A nanobody against a bacterial toxin 35 domain

An isoleucine on one of the target's helices sits at the centre of this site, with several nanobody side chains gathered around it. The target is the bacterial toxin 35 domain-containing protein of Caldisalinibacter kiritimatiensis, or possibly one domain of it. Every structure here is computed, and each effect comes from comparing predicted interfaces rather than from measurement.

Target sequence: MKAKHNWNKFKKDPKWSDVAPILIKVLKDGAETWEKNNQYIRTLTYKGETVVVRFIKDAEGLVKYISTAWCK

Starting nanobody: DVQLVESGGGLVNPGGSLRLSCAASGRTSSTSVYGWFRQAPGKEREFVVAIITRRNGGDAVSLEGRFTISRDNAKNTVYLQINSLRPEDTAVYYCASERDYDDDDDGGAVAFYYWGQGTLVTVSS

Numbering runs sequentially along each chain and follows no antibody scheme. The central isoleucine is the target's I24, met by the binder's V33, F47, A50, I52, V61, V110 and F112. Nearby, the binder's S32 and E98 hold target K28, while CDR2 and the adjoining framework run alongside target L62 and V63. Every swap is made in the binder and compared with the template, the best design so far.

Step 1. Y101D+G108L+V110L is worth a look, because it sharply impairs predicted binding. In CDR3, V110 rests against target I24, G108 grazes target K25 and Y46, and Y101 has no lasting partner. The variant has no reliable pose, so its contacts cannot be read and no single swap can be blamed.

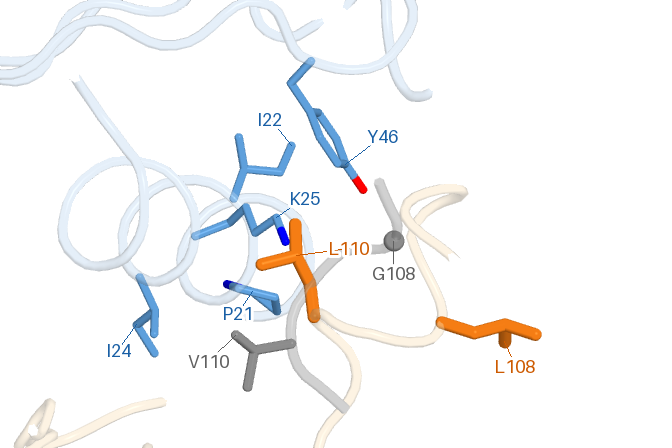
V110L and G108L near target P21, I24, K25 and Y46, with old side chains gray, new ones orange and target residues blue. Only one of the repeated predictions is pictured each time, with dashes for its possible hydrogen bonds; only those that persist from model to model count as bonds in the text.

Step 2. Following G108L alone, the complex shows impaired predicted binding. Glycine only skims target K25 and Y46, and with leucine the placement becomes uncertain. The larger, less flexible residue may suit this version of the loop poorly.

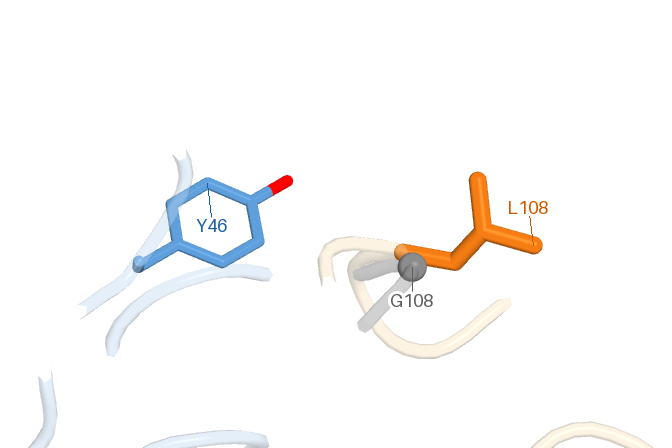
G108L beside target Y46.

Step 3. Introduce G58Y and what you get is a decline in predicted binding. This CDR2 glycine brushes target L62 and V63. An aromatic ring could in principle cover those greasy side chains, but no dependable pose emerges, perhaps because there is little room.

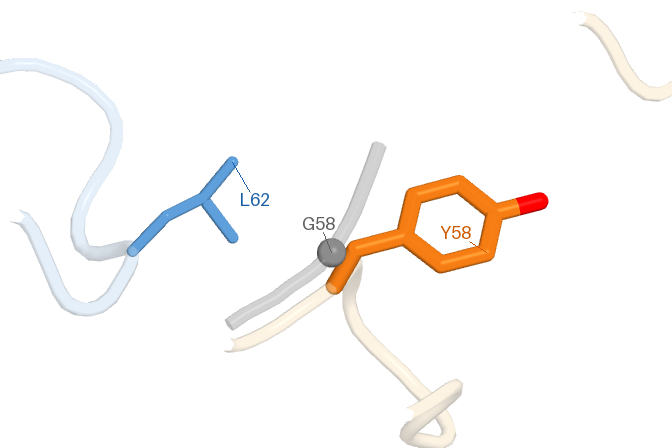
G58Y beside target L62.

Step 4. With I52P+D103E+G107D in place, the target is predicted to be engaged far worse than by the template. I52 lies against target I24, L27 and K28, whereas D103 has no steady partner and G107 just reaches target Y46. The variant cannot be placed reliably. Proline is a natural suspect, since it shortens a well-seated side chain and removes a backbone NH, but it is not tested alone.

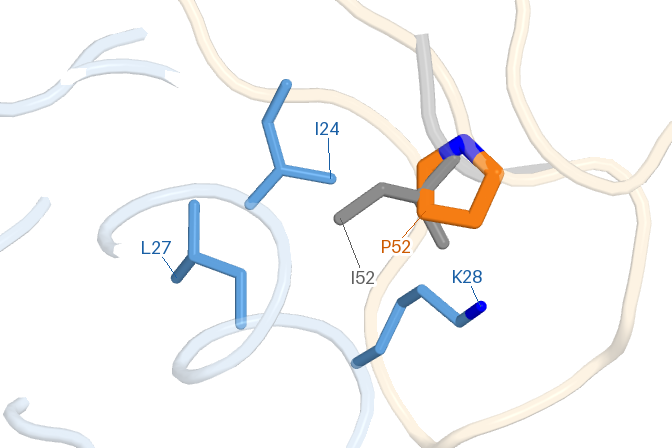
I52P beside target I24, L27 and K28.

Step 5. Under D104W, the binder's predicted affinity moves downward. D104, in the acidic stretch of CDR3, holds nothing on the target steadily, yet the pose becomes doubtful with tryptophan. The contacts do not explain this result.

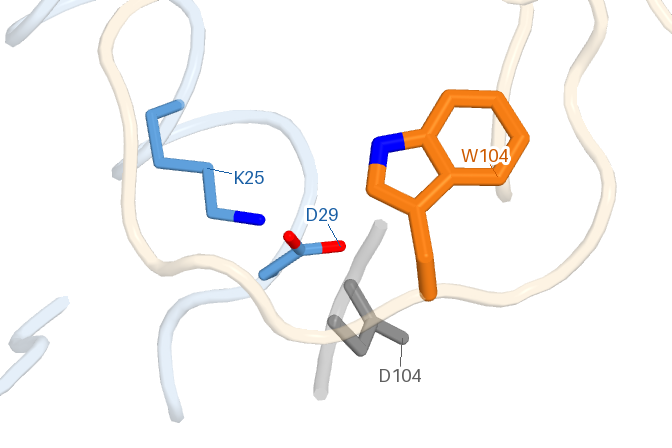
D104W near target K25 and D29, with the variant laid onto the template's pose.

Step 6. A50V+D59L+G108W deserves a look, because it greatly weakens modelled binding. A50 touches target I24 and G108 sits at the rim. D59 forms a salt bridge with target R42 and both leans on target V63 and hydrogen-bonds to its backbone. Leucine can supply neither polar interaction, though added bulk at the other positions could also account for the unsettled pose.

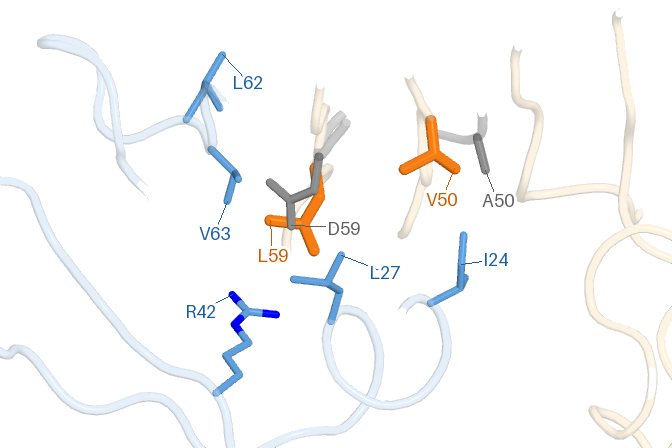
D59L and A50V near target I24, L27, R42, L62 and V63.

Step 7. Following A109G, the complex is predicted to bind less well. The alanine's methyl group nestles against target P21 and Y46, and the glycine variant finds no clear placement. Losing that small hydrophobic contact, or loosening the loop, could be the cause.

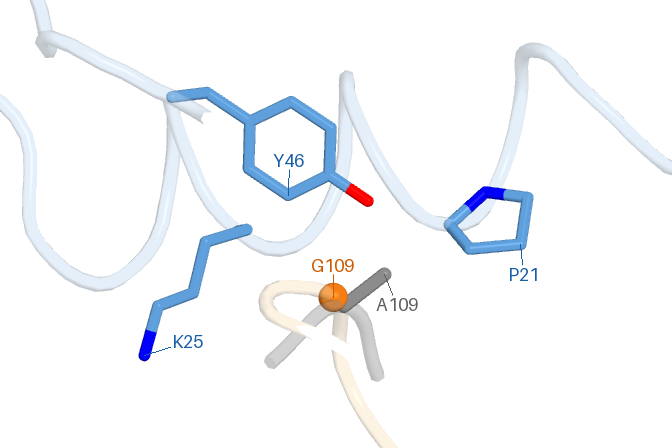
A109G near target P21, K25 and Y46.

Step 8. Introduce G58F and you get a drop in expected binding. The glycine's light touch on target L62 and V63 again gives way to an uncertain pose. Phenylalanine is tyrosine without the hydroxyl, so that group alone is unlikely to explain step 3.

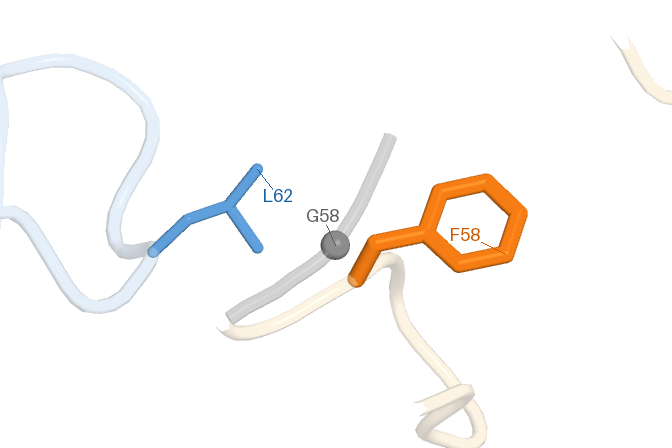
G58F beside target L62.

Step 9. With D100N+A109V+V110H in place, the target is predicted to be held less well than by the template. D100 has no regular partner, but A109 meets target P21 and Y46, and V110 meets target I24. Extra bulk and a polar ring may fit this hydrophobic patch badly, although without a trustworthy pose the effects cannot be separated.

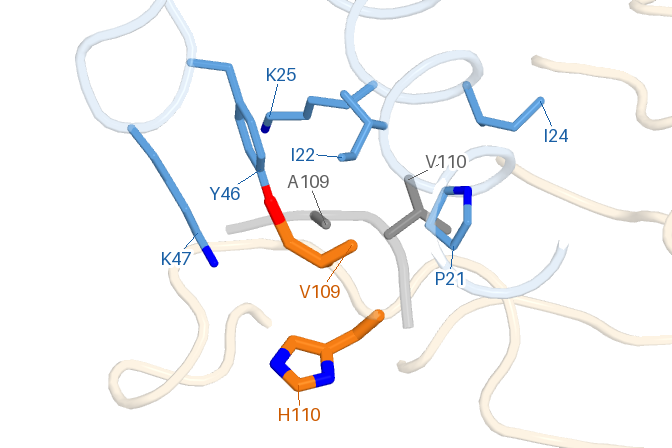
A109V and V110H near target P21, I24, K25 and Y46.

Step 10. Under G58S+D100E+D104E, modelled affinity falls. These swaps look mild: a small side chain appears beside target L62 and V63, and aspartates with no steady contacts grow longer while keeping their charge. Even so, the pose is unresolved, and the contacts single out no cause.

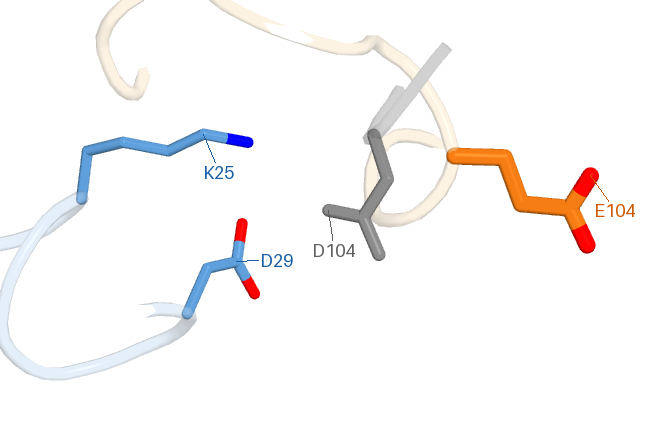
D104E near target K25 and D29.

Step 11. G58F+D103Q+D104H merits a look, because it impairs predicted binding. It puts the ring back beside target L62 and V63 and removes acidic groups that had no lasting partner. Placement is unreliable, as with G58F alone, so the CDR3 swaps bring no rescue.

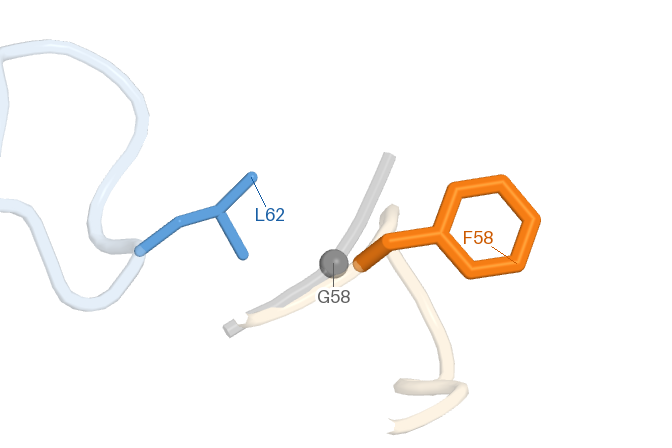
G58F, from this combination, beside target L62.

Step 12. Following G58V, the complex shows weaker computed binding. Even valine next to target L62 and V63 leaves the pose in doubt. Tyrosine, phenylalanine and valine each lose on their own, which suggests that this position needs glycine's small size or its backbone freedom.

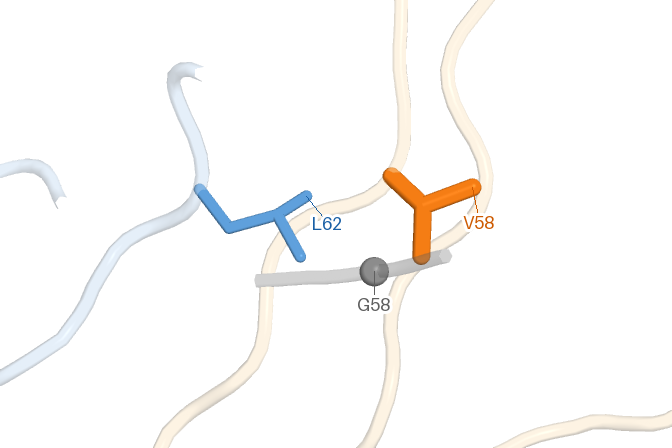
G58V beside target L62.

Step 13. Introduce F112S and the result is a decline in predicted binding. The CDR3 phenylalanine presses against target I24, and the serine variant has no dependable pose. A small polar side chain probably cannot replace the ring's cover for the isoleucine or its support for the loop.

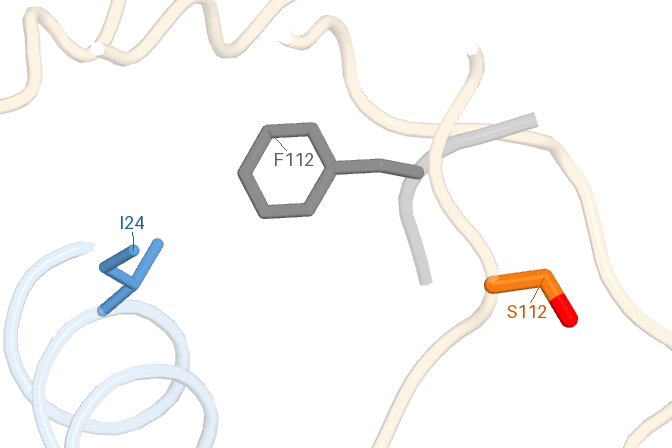
F112S beside target I24.

Step 14. With R54T+E98L+D100L in place, predicted engagement is far poorer than the template's. R54 hydrogen-bonds to the backbone of target L27 and lies along target L62, while E98 forms a salt bridge with target K28. D100 has no steady contact. Threonine lacks arginine's reach and leucine lacks glutamate's charge, so either loss could explain why the variant cannot be placed.

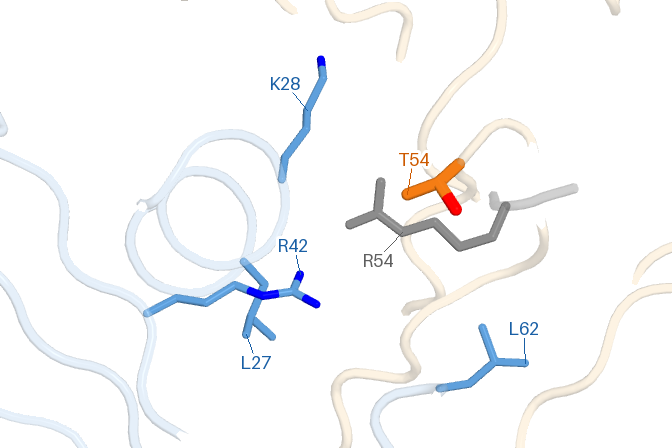
R54T near target L27, K28, R42 and L62, with the variant laid onto the template's pose.

Step 15. Under I52T+D59E+F112I, expected affinity moves steeply downward. I52 and F112 both help cover target I24, and D59 links target R42 and V63. Threonine adds polarity, glutamate pushes the charge farther out, and isoleucine gives up the flat ring. No credible pose remains to show which matters most.

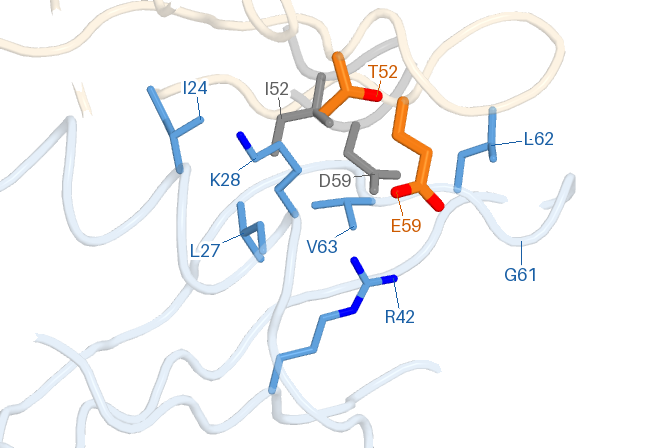
D59E and I52T near target I24, L27, K28, R42, L62 and V63.

Step 16. R55P+G108L+V110L is worth a look, because it greatly improves predicted binding, and it becomes the template. Position 55 has no steady target contact before or after, and L108 gives up glycine's slight touch on target K25 and Y46. Position 110 shifts from target I24 to target P21, a suitable nonpolar partner for leucine. Elsewhere, binder F47 leaves target I24, and binder S62 gains a backbone-to-backbone hydrogen bond with target I66. The same leucines lose in step 1, where they come with Y101D instead of R55P, so context matters. Proline may stiffen CDR2 in a useful shape, but it is never tested alone.

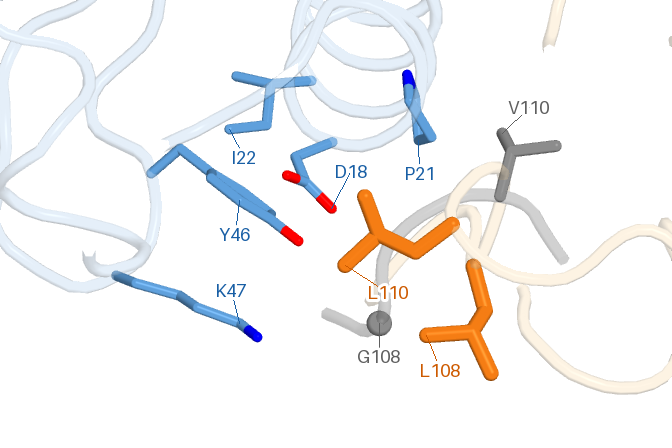
V110L and G108L near target D18, P21, I22 and Y46, with the old binder laid onto the new pose.

Step 17. Following R54G, the complex shows severely impaired predicted binding. The hydrogen bond to target L27's backbone and the contact with target L62 both vanish, and the pose shifts. Arginine sits close to the like charge of target R42, but its anchoring role apparently outweighs any repulsion.

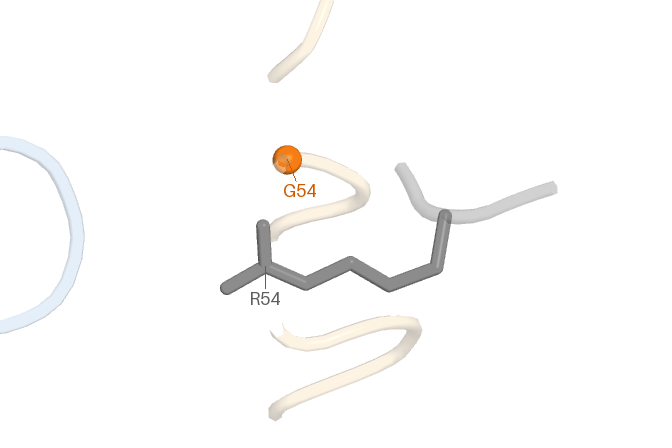
R54G with the old binder laid onto the new pose and no target residue near enough to draw.

Step 18. Introduce D106V and what you get is an improvement in predicted binding, so this swap joins the template. The aspartate only grazes target K25 and Y46, and valine has no steady contact at all. Away from the swap, binder V48 gains a backbone hydrogen bond to target W16. The benefit therefore looks indirect, perhaps because removing a charge from this very acidic loop lets the binder settle differently.

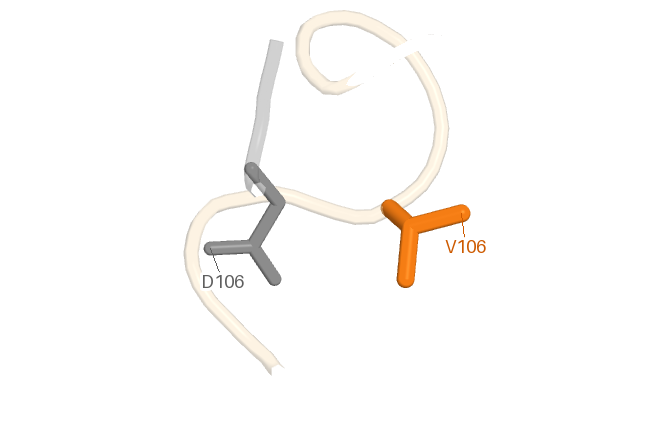
D106V with the old binder laid onto the new pose and no target residue near enough to draw.

Step 19. With I52T+D103T+L110S in place, the target is predicted to be engaged far worse than by the template. I52 meets target I24, L27 and K28, L110 now spans target P21 and I24, and D103 has no steady partner. The pose becomes unreliable, plausibly because small hydroxyl-bearing side chains cover the helix poorly, though no swap is isolated.

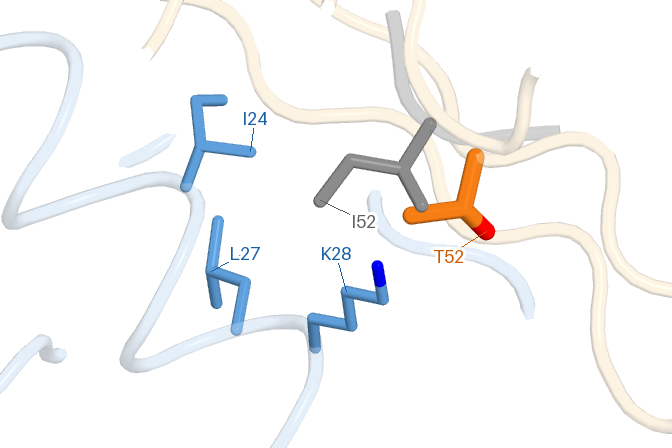
I52T beside target I24, L27 and K28.

The best design is the one from step 18, carrying R55P+D106V+G108L+V110L. Its interface is modelled with confidence, and it is predicted to bind far better than the starting nanobody.

Final nanobody: DVQLVESGGGLVNPGGSLRLSCAASGRTSSTSVYGWFRQAPGKEREFVVAIITRPNGGDAVSLEGRFTISRDNAKNTVYLQINSLRPEDTAVYYCASERDYDDDDVGLALAFYYWGQGTLVTVSS

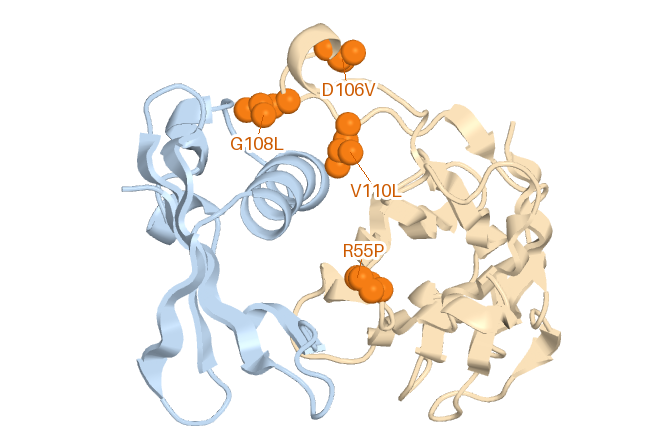
The final complex, with the target pale blue, the binder pale orange and side chains that differ from the start as orange spheres.

For this target, the predictions favor hydrophobic cover over the helical face. The binder's V33, I52, V61 and L110 surround target I24, with L110 also reaching target P21, and the binder's F47 and L63 rest against target W16. Around this core they favor precisely placed polar groups: binder S32 and E98 for target K28, an aspartate at binder position 59 for target R42 and V63, and a long arginine at binder position 54 for the backbone of target L27. The framework adds backbone hydrogen bonds from binder V48, A60 and S62 to target W16, V63 and I66, respectively.

The predictions disfavor shortening binder R54, replacing G58 and, as tested on the starting design, trimming A109 or F112 or putting tryptophan at position 104. They also lean against polar residues at binder positions 52 and 110 and against changing D59 or E98, though that evidence comes only from combined swaps. Positions with little direct contact still deserve attention, since the predictions favor valine over aspartate at 106 and accept leucine at 108 only in the company of R55P and V110L.